Nanobody variants against a PAAR domain-containing protein

Target, PAAR domain-containing protein (possibly one domain of it): MKVEYLLIGRGLDGKIKMDDYPKQKLLLGEVTVQAAGCGNNGTPLKTFEVDHIQHNGHVYAVAIGRSATGQEIIQFIESSGVKPIPDELL

Starting design, a nanobody: QVQLQESGGGLVAAGGSLRLSCAASGNISSIAVMGWYRQAPGKERELVASILKRRATYYADSVKGRFTISRDNAKNTVYLAMASLKPEDTAVYYCAARAQREIVSTRLRESDVDYWGQGTQVTVSS

This is the structural model for those sequences.
Amino acid sequence: MKVEYLLIGRGLDGKIKMDDYPKQKLLLGEVTVQAAGCGNNGTPLKTFEVDHIQHNGHVYAVAIGRSATGQEIIQFIESSGVKPIPDELL
Amino acid sequence: QVQLQESGGGLVAAGGSLRLSCAASGNISSIAVMGWYRQAPGKERELVASILKRRATYYADSVKGRFTISRDNAKNTVYLAMASLKPEDTAVYYCAARAQREIVSTRLRESDVDYWGQGTQVTVSS
């Protein structure tokens, strides 16, 4: 079942990625591959470590690719409109 | 205030299993995340596993697939089921909890822990 992952870091601050739940890591990059295991033009895949963030009674999947403060995470949750993980999946 | 009481530690042969329990008492409605830290001799304390009240979990890479954290909200108790135990799992295991904040993460930092248990020894013999 897919949920929304809020991305923070690696040039993707505030972006949302739909992916299967649960995951503790996301690997993102260009889907066009010239050689196996690499992104387009050899660009490495971007790694995010998934955290579960409880805020305002909801739990959010937040994929962390850089350090971020609690206030920064709250701002991105609110501005992105990311949906919380549905209770039935928790 | 919250009090945390661990139990279930002991001596076990490699490949064996144990289940740790942490019973919370006091102002337990304020607790947002509970988890287990461990400290082996000569090493720093490390987060092993944690669980939110809403049951989202975290596991350290070293225990993923072998340990399972769960909670019984009616008993205010968190469990750590440990399987396929190895000598390197030998440590004092501490129950840890963090009170409700505007934001709470399963990746609980040691400096953010509000309440600690007394610790329970787990020894895995080869």

Residues are numbered sequentially along each chain as shown. Both the structures and the verdicts below were computed; nobody measured binding.

1. The first change was Y59G, in CDR2 of the binder. Under the Y59G variant, interaction with the target was predicted to be strongly disfavoured, so the starting design remained the running best. Binder Y59 had made only light contact with target Q24. With glycine there, the model could no longer place the binder confidently, leaving no reliable contacts to compare. Glycine has no side chain, and losing the bulky ring may have cost the loop support, but so slight a contact does not account for so large a drop.

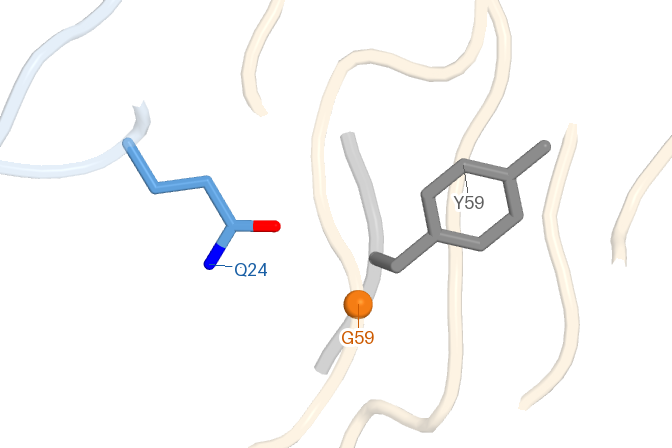
Close-up of Y59G, with the old side chain gray, the new one orange and target Q24 blue. Throughout, dashed lines are the polar contacts of just the one model drawn; some don't hold up in repeat predictions, and the text doesn't count them.

2. Next came R55K, also in CDR2. The R55K variant binds the target about equally, probably, and it was not carried forward. Binder R55 sat at the edge of the interface, just touching target L90, and K55 did the same. Both side chains are long and positively charged, which may be why the exchange went almost unnoticed.

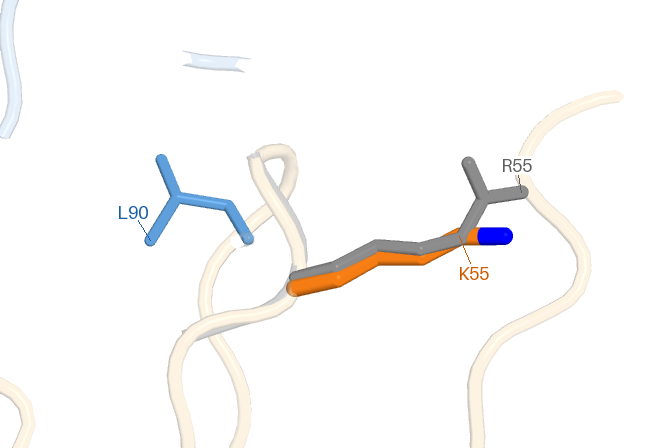
Close-up of R55K, with target L90.

3. The change at the next CDR2 position was A56G. In the A56G variant, predicted recognition of the target was poorer than in the running best, which stayed as it was. Binder A56 had rested its small side chain against target H52. G56 kept only faint contact with target H52 and L90. The likely reason is size: even a methyl group gives the target's histidine something to lean on, and glycine lacks it.

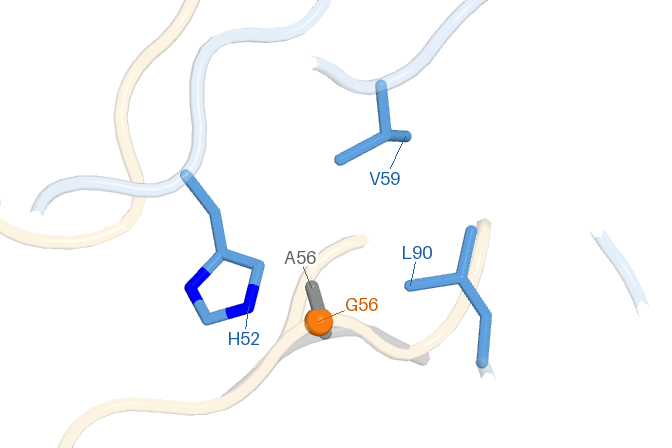
Close-up of A56G, with target H52, V59 and L90.

4. Position 59 was revisited with Y59H. Under the Y59H variant, interaction with the target was predicted to be essentially unaffected, and the running best was kept. Where binder Y59 had lightly touched target Q24, H59 formed a hydrogen bond to Q24 through its own backbone. Histidine, like tyrosine, carries an aromatic ring, so a ring of either kind may be enough here. The extra hydrogen bond brought no visible gain.

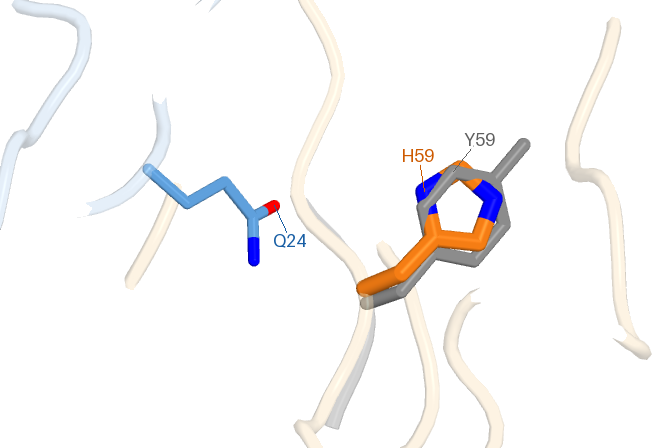
Close-up of Y59H, with target Q24.

5. Two CDR3 changes were made together, V104I/R107P. The V104I/R107P variant binds the target far worse, probably, and was set aside. In the running best, the backbones of binder V104 and target Q54 were hydrogen-bonded to each other. Binder R107 formed a salt bridge with target E49, a side-chain hydrogen bond to the backbone of V50, and contact with D51. None of this could be traced in the variant, whose placement was not confident. Proline cannot supply arginine's positive charge, which may have mattered beside those acids, but the pair does not show how much each change contributed.

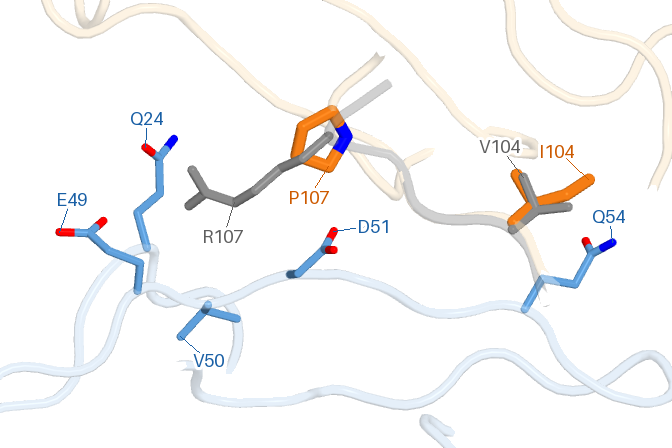
Close-up of V104I/R107P, with target Q24, E49, V50, D51 and Q54.

6. Another CDR3 pair followed, E102A/V104S. In the E102A/V104S variant, recognition of the target was predicted to be poorer than in the running best, which was retained. A102 kept the backbone hydrogen bond to target H55 but lost E102's contact with I74. S104 kept the backbone pairing with target Q54. Around them, binder L52 reached target H52, Y58 reached Q24 and I103 reached H55, while binder Q100 lost its hydrogen bond to Q54. Both new side chains are smaller, which may have loosened the fit, though the two effects cannot be separated here.

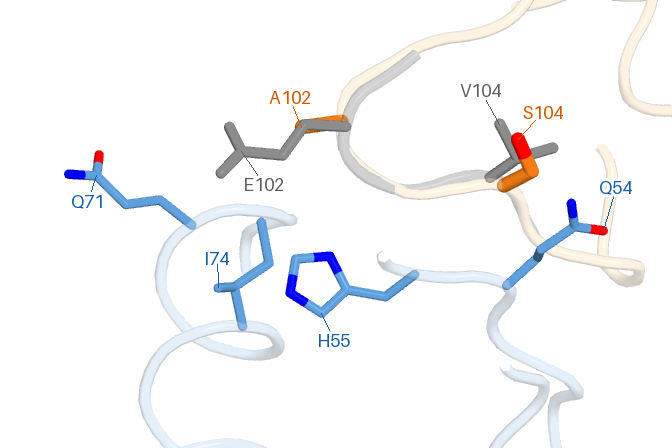
Close-up of E102A/V104S, with target Q54, H55, Q71 and I74.

7. E102 was then changed alone, to methionine. Under the E102M variant, interaction with the target was predicted to be disfavoured, so glutamate stayed. The listed contacts did not differ: M102, like E102, had a backbone hydrogen bond to target H55 and lay against I74. The contacts therefore do not explain the loss. What did change was charge, and the missing negative charge is a possible cause.

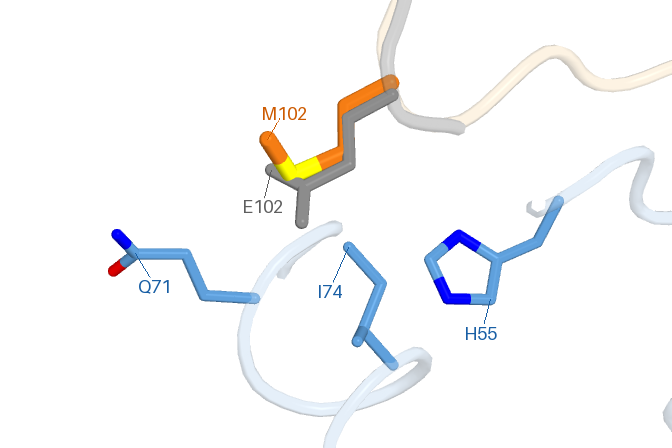
Close-up of E102M, with target H55, Q71 and I74.

8. V104S was also tried alone. The V104S variant binds the target worse, probably, and the running best did not change. The backbone pairing between binder position 104 and target Q54 survived. The surrounding shifts matched those of E102A/V104S: new contacts from binder L52 to target H52, Y58 to Q24 and I103 to H55, and a lost hydrogen bond from Q100 to Q54. So V104S is enough to produce those shifts and a poorer prediction by itself; what E102A adds remains open. Serine is smaller and more polar than valine, which may suit this spot less.

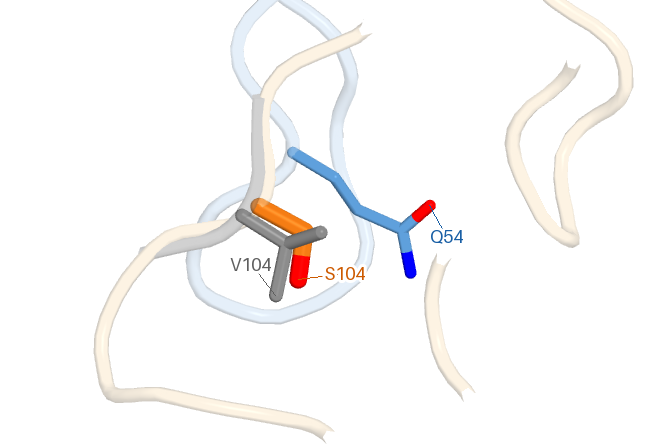
Close-up of V104S, with target Q54.

9. The next CDR3 change was R107W. In the R107W variant, predicted recognition of the target was poorer than in the running best, and arginine was kept. W107 lay against target E49, V50, D51 and I64 and made a backbone hydrogen bond to D51. It gave up the salt bridge with E49 and the side-chain hydrogen bond to the V50 backbone. Broad contact apparently did not make up for the loss of positive charge next to two acidic residues.

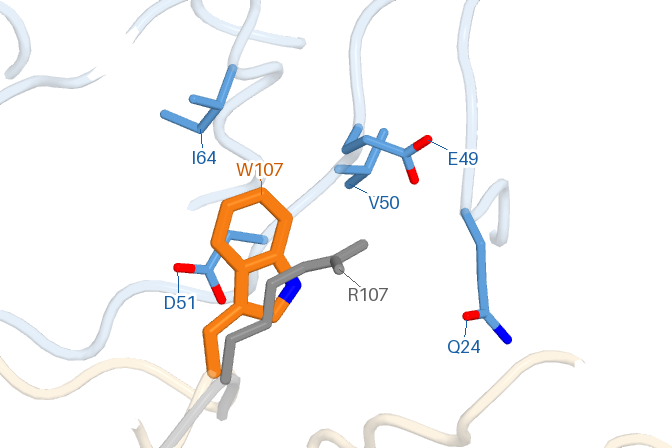
Close-up of R107W, with target E49, V50, D51, I64 and Q24.

10. One CDR2 change and one CDR3 change were combined as R55E/E102H. Under the R55E/E102H variant, interaction with the target was predicted to be disfavoured, and neither change was carried forward. E55 had no steady contact with the target, where R55 had just touched L90. H102 kept the backbone hydrogen bond to target H55 but not the contact with I74, and binder Y58 gained contact with Q24. The pair reversed the charge at 55 and removed the negative charge at 102; either could be responsible.

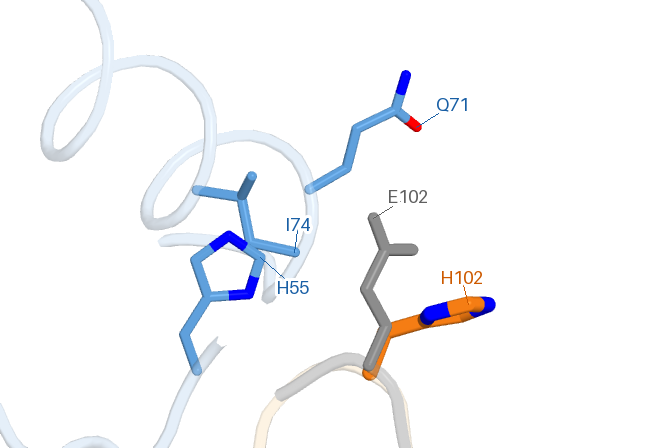
Close-up of E102H, with target H55, Q71 and I74.

11. Two CDR3 changes came together as I103L/S105W. The I103L/S105W variant binds the target better, probably, and became the running best. L103 kept I103's contacts with target I53, G70 and I74 but not I73. S105 had made a side-chain hydrogen bond to target D51; W105 instead spread over D51, H52, I53, V62, I64 and I73. In CDR2, binder K53 gained contact with V59 and L90, and R55 with L89, while R54 lost its salt bridge with D87 and its contacts with G57 and V59. The large aromatic surface may have outweighed those losses, though the credit cannot be divided between the two changes.

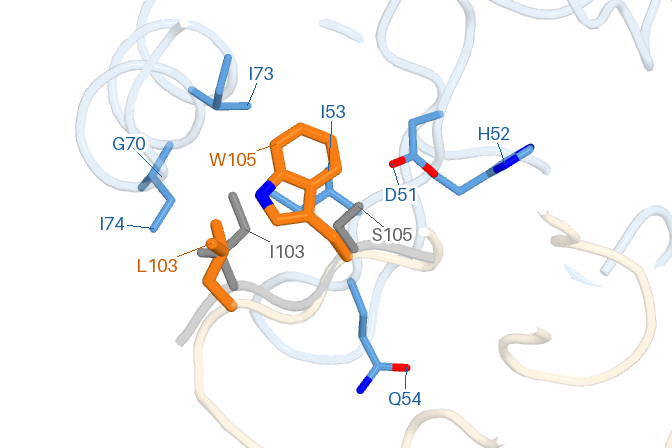
Close-up of I103L/S105W, with target D51, H52, I53, Q54, G70, I73 and I74.

12. With L103 and W105 in place, A56Y was tried in CDR2. In the A56Y variant, recognition of the target was predicted to be improved over the running best, and Y56 was carried forward. A56 had touched only target H52; Y56 covered H52, V59 and L90. Binder R55 gained a side-chain hydrogen bond to the L90 backbone, although R55 and K53 lost contacts with L89 and L90 respectively. The larger aromatic side chain probably fills space that alanine left open.

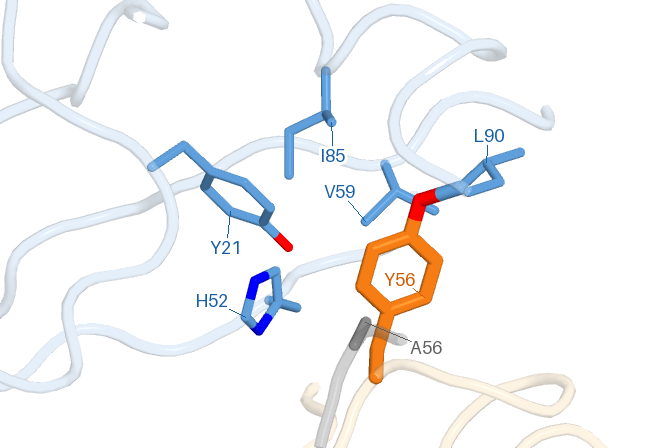
Close-up of A56Y, with target Y21, H52, V59, I85 and L90.

13. In CDR3, the change was T106D. Under the T106D variant, interaction with the target was predicted to be strongly disfavoured, and threonine stayed. D106 preserved T106's backbone pairing with target H52, its side-chain hydrogen bond to the H52 backbone and its contact with that residue, and even added a hydrogen bond to H52. But it also placed a negative charge close to target D51. Repulsion between the two acids is the likely cause.

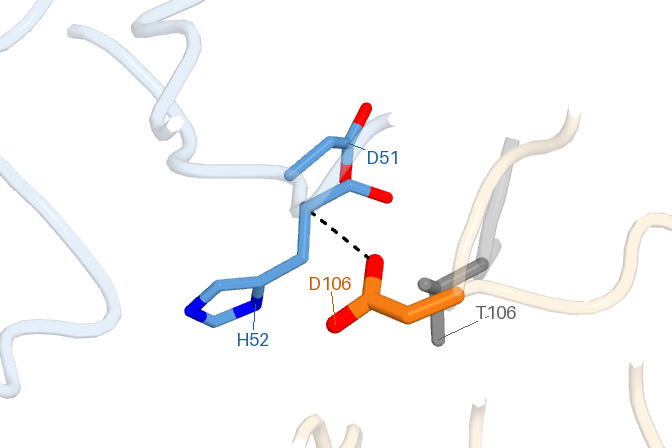
Close-up of T106D, with target D51 and H52.

14. Position 105 was changed again, by W105R. The W105R variant binds the target better, probably, and became the running best. W105 had been lying against target I53, I64 and I73. R105 gave up those contacts for a side-chain hydrogen bond to the backbone of A68. That polar contact may be worth more here than the greasy surface it replaced, although the contact list alone would not have made this obvious.

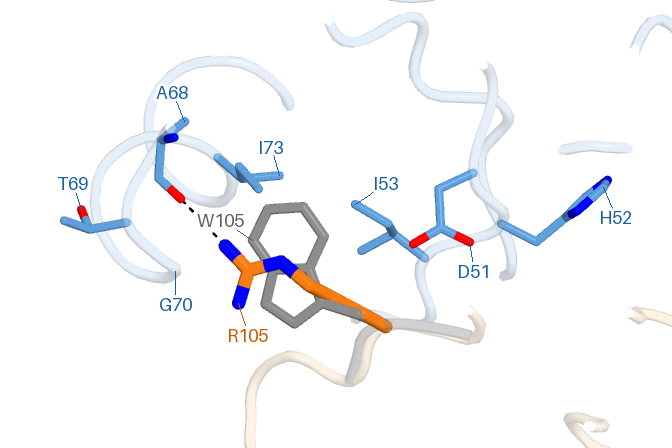
Close-up of W105R, with target D51, H52, I53, A68, T69, G70 and I73.

15. Two CDR3 changes were then paired, L103I/R105L. In the L103I/R105L variant, predicted recognition of the target was far poorer than in the running best, which was kept. L103 had touched target I53, I73 and I74, and R105 had bonded to the A68 backbone; the variant had no confident placement in which to look for either. Leucine cannot form arginine's side-chain hydrogen bond, a plausible part of the loss. Isoleucine had occupied 103 in the starting design, but the pair does not separate the two effects.

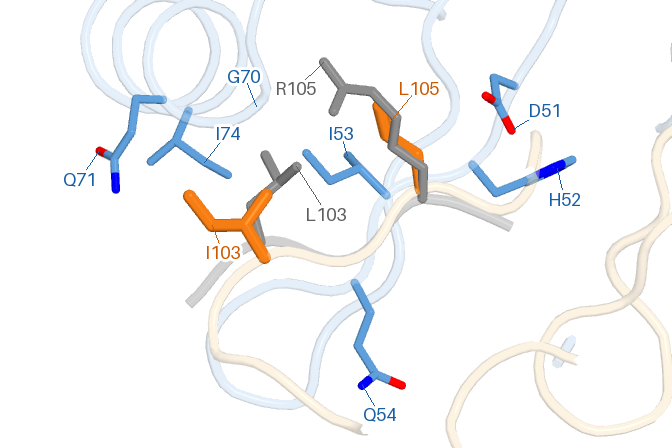
Close-up of L103I/R105L, with target D51, H52, I53, Q54, G70, Q71 and I74.

16. R107G was tried in CDR3. Under the R107G variant, interaction with the target was predicted to be strongly disfavoured, and R107 remained. In the running best, R107's recorded contact was a backbone hydrogen bond to target D51. With G107, the binder was no longer placed confidently. Glycine still has a backbone, so that one contact does not explain the collapse; the lost positive charge may.

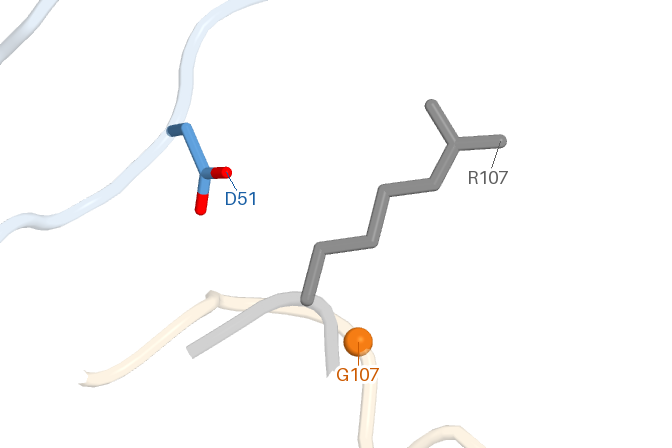
Close-up of R107G, with target D51.

The best design overall was therefore the W105R variant, which differs from the start by A56Y, I103L and S105R. It was predicted to be far better than the starting design, with a confidently modelled interface.

Final design: QVQLQESGGGLVAAGGSLRLSCAASGNISSIAVMGWYRQAPGKERELVASILKRRYTYYADSVKGRFTISRDNAKNTVYLAMASLKPEDTAVYYCAARAQRELVRTRLRESDVDYWGQGTQVTVSS

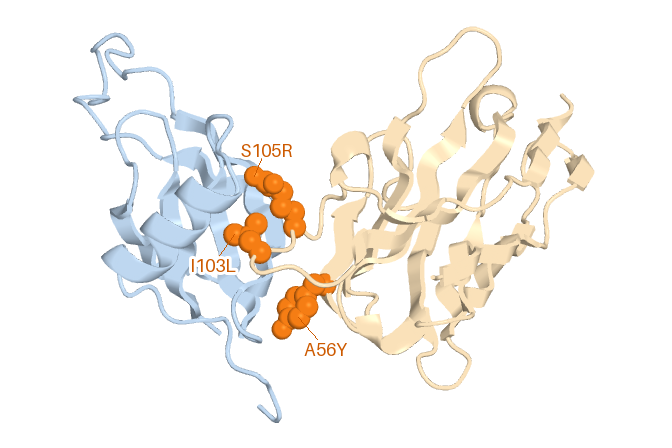
The whole final complex, with the target pale blue, the binder pale orange and the side chains that differ from the start shown as orange spheres.

What this target wants from a binder

The predictions favor a CDR3 that runs along target residues D51 to H55, with the backbones of V104 and T106 pairing with Q54 and H52. Valine is preferred to serine at 104. Threonine suits 106, where an acid should be avoided because D51 is near. Position 107 favors arginine: tryptophan and glycine both did worse alone, and proline failed in company. At 105, arginine outdid tryptophan, and leucine should be treated with caution, having failed only as part of a pair. Position 103 takes a bulky aliphatic residue against I53, I73 and I74, but leucine and isoleucine were never compared in isolation. Glutamate is favored at 102, for reasons the contacts do not show.

In CDR2, position 56 rewards size, with tyrosine ahead of alanine and alanine ahead of glycine, against H52 and V59. Position 59 accepts tyrosine or histidine but not glycine. Position 55 accepts either arginine or lysine; glutamate there is doubtful, having been tried only alongside another change.